The starting design was a 69-residue minibinder modelled against the mRNA interferase YafQ from Gammaproteobacteria, with its first and third helices lying across the target's N-terminal strand and the helices that follow it.

Target sequence: MLKIRYSSAFKKDLKPFQHDKSAISVINTVLKLLVTGKPLPREYKEHSLKGNYIGYLECHGKPDLLLIYKRTEQEVFLYRVGSHAKLFKL

Starting binder: NPFIKSLRRFLKNLLSMAEMAGMMSKKEVDEGADALVKFFVKHGKTDDQAVDIGFDYLDAVMEENERNQ

Modelled complex:
């Protein structure tokens, strides 16, 4: 199992979801998969990011709920979570 | 109380990050979440304060493991 770390931005991002049962459930499901170190199932659409998020990965927990993170062989670093519009300012 | 139930669920999911890292058992997560909820109710904490304190508790658990390495 990989070690988990998280940013202060991730803590701020997570607060609005505290009463969103579906979002919290899906976030935990994705975290459980990430800490195994195995590739995510294809439906999560994990891919590398560019630009301001270069060096990070993104996946889709559900429609319009994205996680942005890094993972190595030792840890998962959780950077951001939220809607596409919020995280990319479209 | 639906807010208390929702707060307990969130704290349980938050502490499960320590469970995933092998730092807490499932039982300890459940008991920790219940204890935090009781503390927040007793001291009249807001939802924002509860989340911040929950993260502080998680940070402390994760730091304790690093010191024991």
């Amino acid at each position: 199992m990989l070690k988990i770390r998280y940013s202060s931005a991730f803590k701020k991002d997570l607060k609005p979801f505290q009463h969103d049962k579906s979002a919290i459930s899906v976030i935990n499901t994705v975290l459980k998969l990430l800490v195994t170190g195995k590739p995510l199932p294809r439906e999560y659409k994990e891919h590398s990011l560019k630009g301001n998020y270069i060096g990070y990965l993104e996946c889709h927990g559900k429609p319009d709920l994205l996680l942005i993170y890094k993972r190595t062989e030792q840890e998962v670093f959780l950077y951001r979570v939220g809607s596409h519009a919020k995280l990319f300012k479209l | 109380n639906p807010f208390i139930k929702s707060l307990r669920r969130f704290l349980k999911n938050l502490l499960s990050m320590a469970e995933m890292a092998g730092m807490m058992s499932k039982k300890e997560v459940d008991e920790g979440a219940d204890a935090l909820v009781k503390f927040f109710v007793k001291h009249g904490k807001t939802d924002d304060q509860a989340v911040d304190i929950g993260f502080d508790y998680l940070d402390a658990v994760m730091e304790e493991n690093e010191r024991n390495q």

On binder helix 1, Phe10 rested against target Leu14, Gln18 and Ile24, while Met17 and Met20 covered the area around target Ile4 and Leu31. On helix 3, Phe55 and Leu58 met target Tyr6, and Asp52 and Asp59 formed salt bridges with target Lys15 and Lys11, respectively. All structures and binding effects described here were computed, not measured. Each mutant was built on the current lead, meaning the best design up to that point.

## Mutant 1: Ala21Gln

Binder Ala21, on helix 1, had no steady contact with the target. In the computational screen, Ala21Gln was predicted to strengthen binding greatly. The glutamine lay against target Lys3 and Ile4 and hydrogen-bonded to the Ile4 backbone, while binder Met20 shifted from target Ile4 to Asn28. The longer polar side chain probably helped by reaching a strand backbone that alanine could not. This mutant became the current lead.

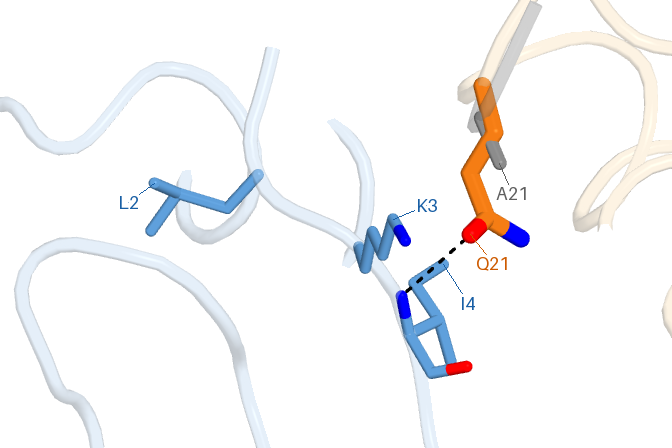
Ala21Gln, with the old side chain in gray, the new one in orange, and target Leu2, Lys3 and Ile4 in blue. In every panel, a dashed line is a polar contact in that particular model; the text follows the consensus of the predictions, so the two can differ.

## Mutant 2: Arg9Phe

Binder Arg9, on helix 1, leaned on target Lys21, another positive residue. Compared with the current lead, the binder carrying Arg9Phe showed about the same predicted affinity. The ring touched target Lys21 and Ile24, and binder Phe3 settled against target His19. Trading a like charge for nonpolar contact was apparently not enough, and the lead stayed as it was.

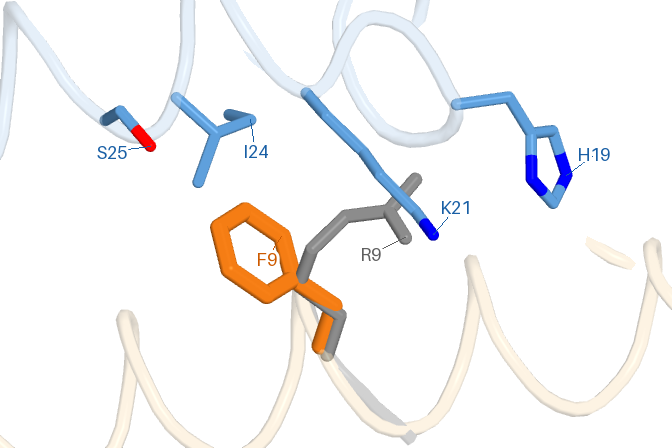
Arg9Phe beside target His19, Lys21, Ile24 and Ser25.

## Mutant 3: Phe3Trp and Leu58Phe

Binder Phe3, early in helix 1, only grazed target His19, and Leu58 on helix 3 sat against target Tyr6. There was reason to expect weaker binding from Phe3Trp with Leu58Phe. Both larger rings contacted those same partners, but binder Met17 lost target Tyr6, and the salt bridge to target Lys11 passed from binder Asp59 to Asp52. The extra bulk may have disturbed the fit, though neither edit could be blamed individually. Both were dropped.

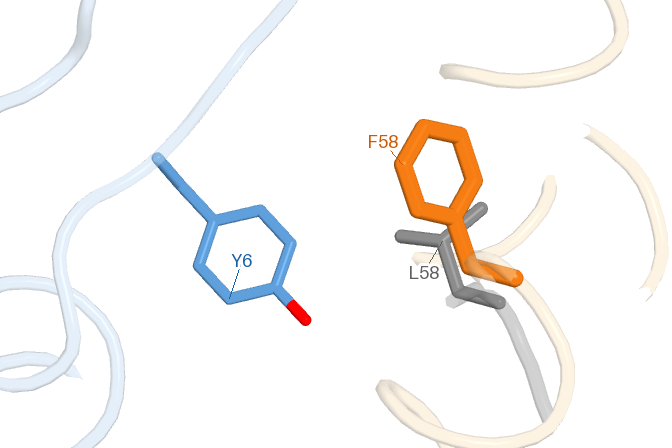
Leu58Phe next to target Tyr6.

## Mutant 4: Phe10Ser and Phe55Leu

Binder Phe10 touched target Leu14, Gln18 and Ile24, and binder Phe55 touched target Tyr6, Lys11 and Leu14. Owing to Phe10Ser and Phe55Leu together, the complex was predicted to weaken severely. The binder could no longer be placed reliably, leaving no new contacts to interpret. Removing both rings around target Leu14 probably stripped out much of the hydrophobic center, and the pair was discarded.

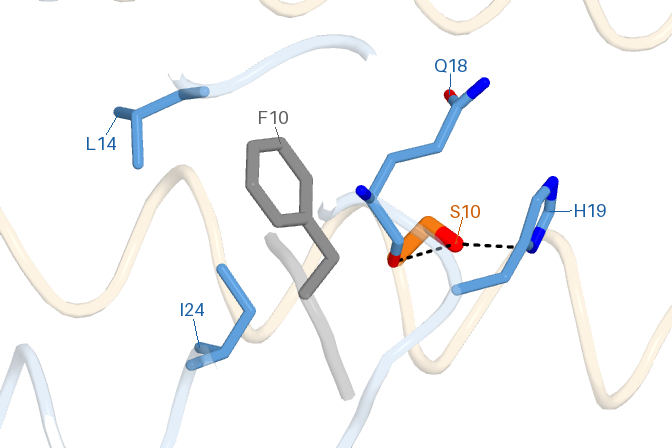
Phe10Ser with target Leu14, Gln18, His19 and Ile24.

## Mutant 5: Phe3Arg

Phe3Arg put a positive charge where the binder's ring had brushed target His19. For this edit, predicted binding held roughly level. Arginine made equally little contact, suggesting a peripheral position that contributed little in this lead. Phenylalanine was retained.

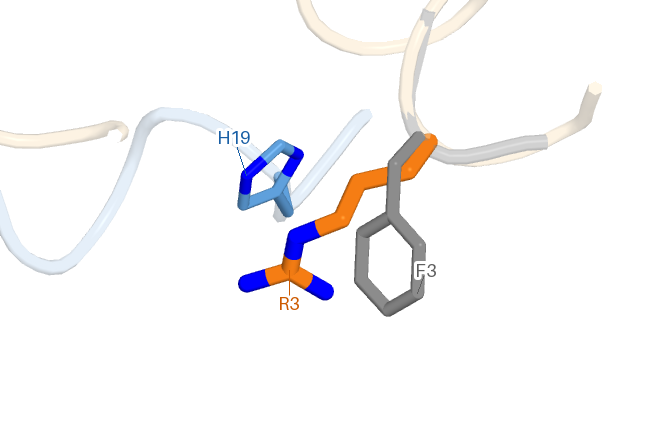
Phe3Arg near target His19.

## Mutant 6: Gln21Thr and Asp47Glu

Binder Gln21 bonded to the backbone of target Ile4, while Asp47 on helix 3 touched target Gln18 and bonded to His19. Gln21Thr with Asp47Glu was predicted to weaken binding sharply. Threonine still touched target Lys3 and Ile4 but lacked the backbone bond, and glutamate kept the His19 bond but lost the packing around it. Binder Met17 and Phe55 also left target Tyr6. Altered side-chain reach at either site could have been responsible, and neither edit was kept.

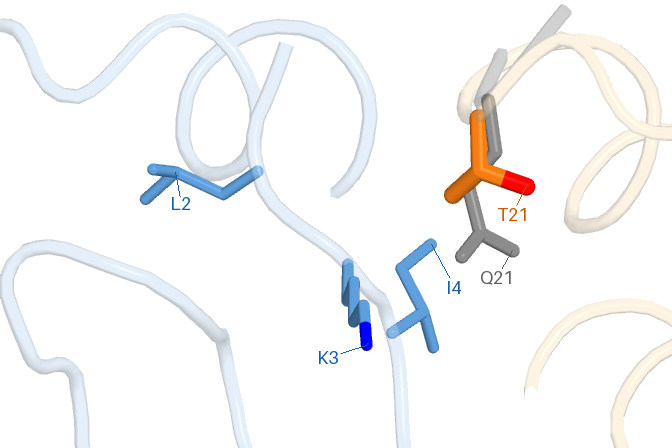
Gln21Thr alongside target Leu2, Lys3 and Ile4.

## Mutant 7: Phe55Tyr

Phe55Tyr added a hydroxyl to the binder ring lying against target Tyr6, Lys11 and Leu14. Relative to the current lead, this mutant showed a loss of predicted affinity. Tyrosine kept the first two partners but lost Leu14, and binder Asp47 and Val51 gave up some packing too. A hydroxyl is costly to bury without a partner, which may have pushed the ring out of position. The edit was set aside.

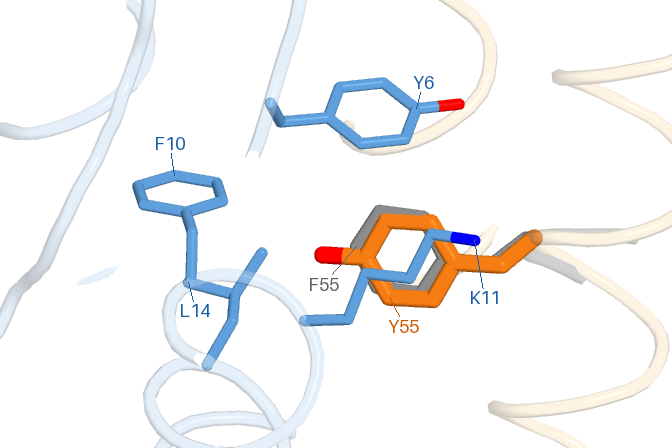
Phe55Tyr among target Tyr6, Phe10, Lys11 and Leu14.

## Mutant 8: Arg9Phe and Ala50Gln

Binder Arg9 still rested on target Lys21, and Ala50 on helix 3 had no consistent partner. The models gave reason to expect stronger binding from Arg9Phe with Ala50Gln. Phe9 spread over target Lys21, Ile24 and Ser25, and Gln50 hydrogen-bonded to target Gln18. Binder Asn13 also gained a bond to target Asn28, and binder Phe55 reached target Phe10.

Since Arg9Phe alone had been neutral, the gain likely came from the new glutamine, either by itself or in cooperation with the ring. Both edits entered the current lead.

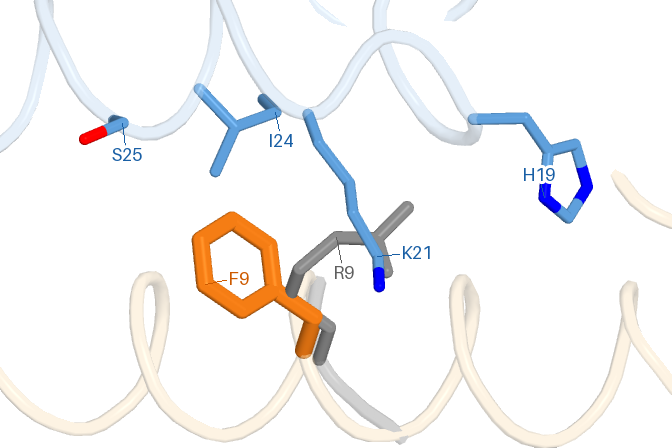
Arg9Phe with target His19, Lys21, Ile24 and Ser25.

## Mutant 9: Leu14Ser

The binder's Leu14, on helix 1, made only glancing contact with the target's own Leu14. As a result of Leu14Ser, the modelled complex weakened greatly. Serine found no steady partner, binder Phe10 lost target Leu14, and binder Phe55 lost target Phe10. The leucine probably braced those two rings, which would explain how a residue with so little direct contact could matter so much. It stayed in the lead.

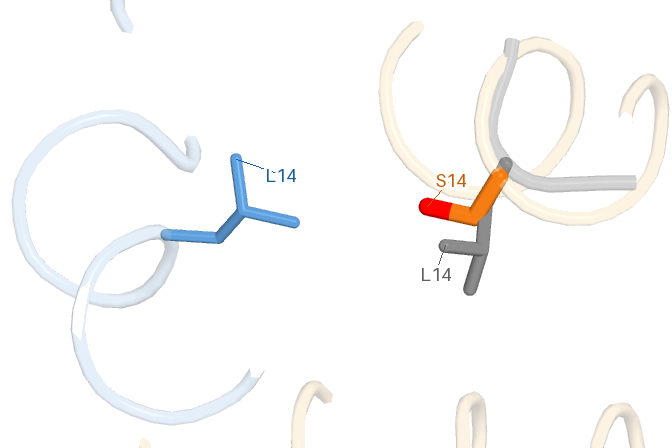
Binder edit Leu14Ser opposite the target's Leu14.

## Mutant 10: Met20Phe and Asn65Phe

Binder Met20 lay by target Ile4, Leu31 and Lys32, whereas Asn65, late in helix 3, made no lasting contact. With Met20Phe and Asn65Phe, predicted binding improved. Phe20 covered target Met1, Lys32, Val35 and Thr36, while Phe65 stayed off the target. Binder Ser16 gained a bond to target Lys32, and binder Met17 exchanged target Tyr6 for Lys32 and Val35.

The contacts pointed to the broad ring at position 20 as the likelier cause, although it was not tried alone. Both edits were carried into the current lead.

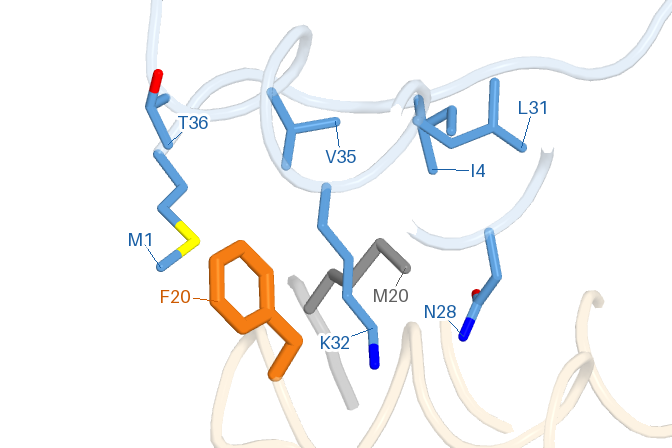
Met20Phe amid target Met1, Ile4, Asn28, Leu31, Lys32, Val35 and Thr36.

## Mutant 11: Phe10Gly and Gln21Arg

Binder Phe10 sat on target Leu14, Gln18 and Ile24, and in this lead binder Gln21 bonded to the backbone of target Leu2. In the screen, Phe10Gly with Gln21Arg was predicted to weaken binding drastically. No trustworthy pose emerged. Glycine removes the ring and tends to destabilize a helix, making it the main suspect, but the arginine could have contributed. Neither was adopted.

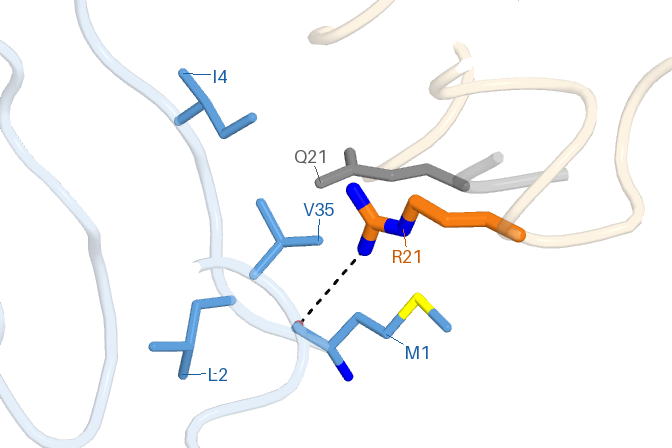
Gln21Arg with target Met1, Leu2, Ile4 and Val35.

## Mutant 12: Glu66Tyr

Binder Glu66, near the end of helix 3, just skimmed target Lys3. Against the current lead, the binder carrying Glu66Tyr showed essentially no change in computed affinity. Tyrosine did settle against Lys3, but contact with a flexible lysine at the rim was probably worth little. The glutamate remained.

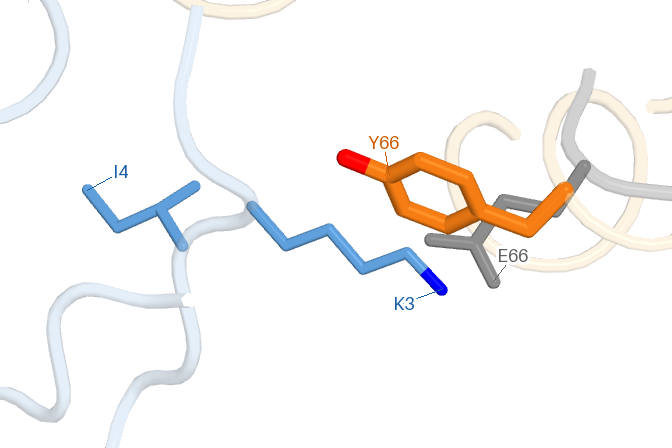
Glu66Tyr beside target Lys3 and Ile4.

## Mutant 13: Ser16Asp and Glu66Arg

Binder Ser16, on helix 1, hydrogen-bonded to target Asn28 and Lys32, while Glu66 hardly reached target Lys3. Ser16Asp with Glu66Arg was expected to make binding neither appreciably stronger nor weaker. Aspartate kept the Asn28 bond and formed a salt bridge with Lys32, and arginine lay along Lys3. Exposed salt bridges often barely repay the cost of displacing water, though the two edits might also have offset each other. The lead was unchanged.

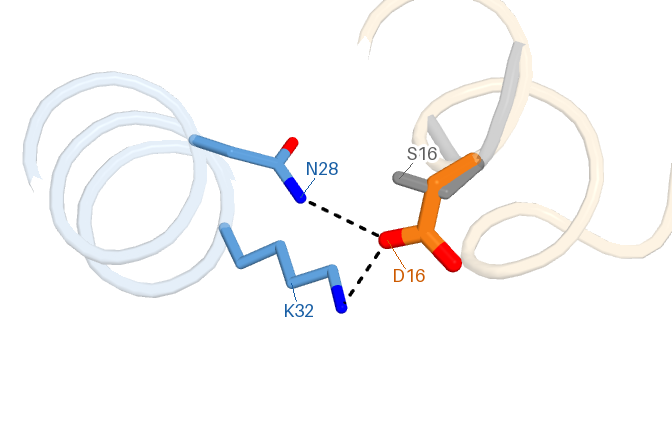
Ser16Asp facing target Asn28 and Lys32.

## Mutant 14: Phe20Glu and Asp52His

Binder Phe20 covered target Met1, Lys32, Val35 and Thr36, and binder Asp52 paired with target Lys15. Owing to Phe20Glu and Asp52His, the complex was predicted to become far weaker. Its arrangement was too uncertain to read. Putting a charge on a largely nonpolar patch while removing a salt-bridge partner plausibly loosened both helices, and the edits went no further.

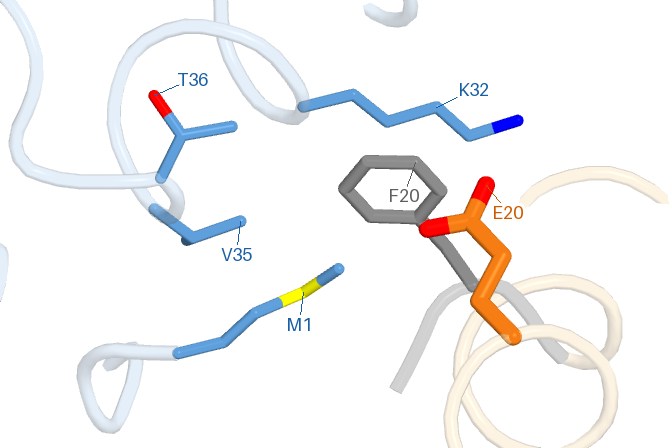
Phe20Glu, laid onto the earlier design's pose, with target Met1, Lys32, Val35 and Thr36.

## Mutant 15: Asp47Ala and Phe55Asn

Binder Asp47 touched target Gln18 and bonded to His19, while binder Phe55 nestled among target Tyr6, Phe10, Lys11 and Leu14. For Asp47Ala with Phe55Asn, predicted binding worsened greatly. Alanine lost the hydrogen bond, asparagine retained only Lys11, and binder Phe10 slipped off target Leu14. A small amide was probably a poor substitute for the central ring, though its effect could not be separated from the lost bond. Both edits were dropped.

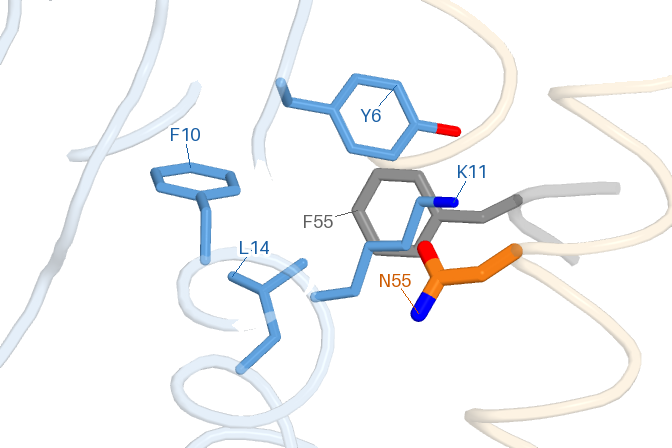
Phe55Asn with target Tyr6, Phe10, Lys11 and Leu14.

## Mutant 16: Gln21Trp and Val51Gln

Binder Gln21 bonded to the target's Leu2 backbone, and Val51 on helix 3 rested against target Lys15 and Gln18. Gln21Trp with Val51Gln was predicted to weaken binding by a wide margin. Yet tryptophan kept the backbone bond and touched target Leu2 and Lys3, while Gln51 added bonds to target Gln18 and the Lys15 backbone.

Those local contacts did not explain the result. The cost may have lain nearby, where binder Met17 lost target Leu31 and Lys32 and binder Ser16 lost its Lys32 bond. The pair was not kept.

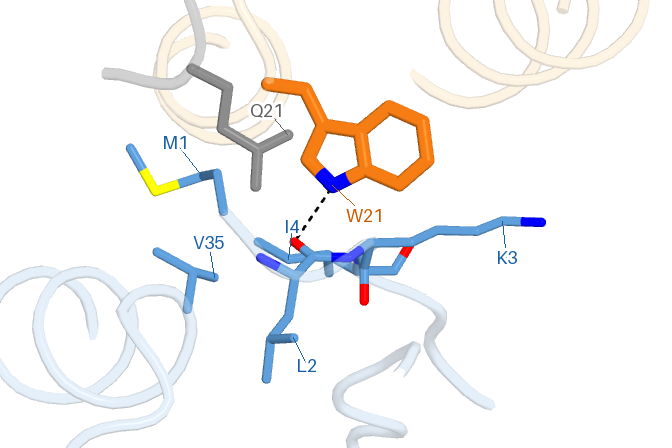
Gln21Trp beside target Met1, Leu2, Lys3, Ile4 and Val35.

## Mutant 17: Gln21Met

Gln21Met replaced the binder amide that bonded to the target's Leu2 backbone. In comparison with the current lead, this mutant showed about the same predicted affinity. Methionine gave up the bond and leaned on target Ile4, so nonpolar contact from a similarly sized side chain apparently compensated. Glutamine was retained.

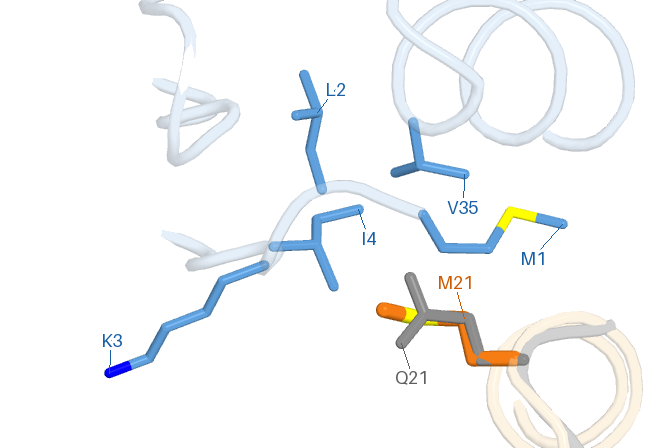
Gln21Met with target Met1, Leu2, Lys3, Ile4 and Val35.

## The best design and what the predictions favored

Mutant 10 was the best overall, with predicted binding far better than the start and a confidently modelled interface. It carried Arg9Phe, Met20Phe, Ala21Gln, Ala50Gln and Asn65Phe.

Final binder: NPFIKSLRFFLKNLLSMAEFQGMMSKKEVDEGADALVKFFVKHGKTDDQQVDIGFDYLDAVMEEFERNQ

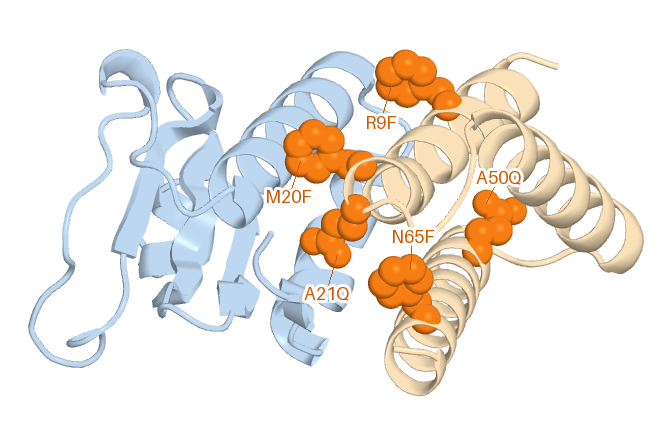
The whole final complex, with the target in pale blue, the binder in pale orange, and side chains that differ from the start as orange spheres.

The predictions favored a hydrophobic center in which binder Phe10 and Phe55 flanked target Leu14, apparently supported by the binder's own Leu14. A second nonpolar patch placed binder Met17 and Phe20 around target Lys32 and Val35. At binder position 21, a long, flexible, neutral side chain suited the target's N-terminal strand, with glutamine and methionine doing about equally well.

Around these, the best design paired binder Gln50 with target Gln18, Asp47 with target His19, Asn13 and Ser16 with target Asn28, and Asp52 and Asp59 with target Lys15 and Lys11. Single edits at binder positions 3, 9 and 66 made little predicted difference.

The clearest things to avoid were a small polar residue at binder position 14 and even an added hydroxyl at 55. With less certainty, because the edits came in pairs, the predictions also disfavored removing the ring at 10, placing an acid at 20, and adding bulk at 21 or 58 that gained or kept local contacts while unseating the neighbors.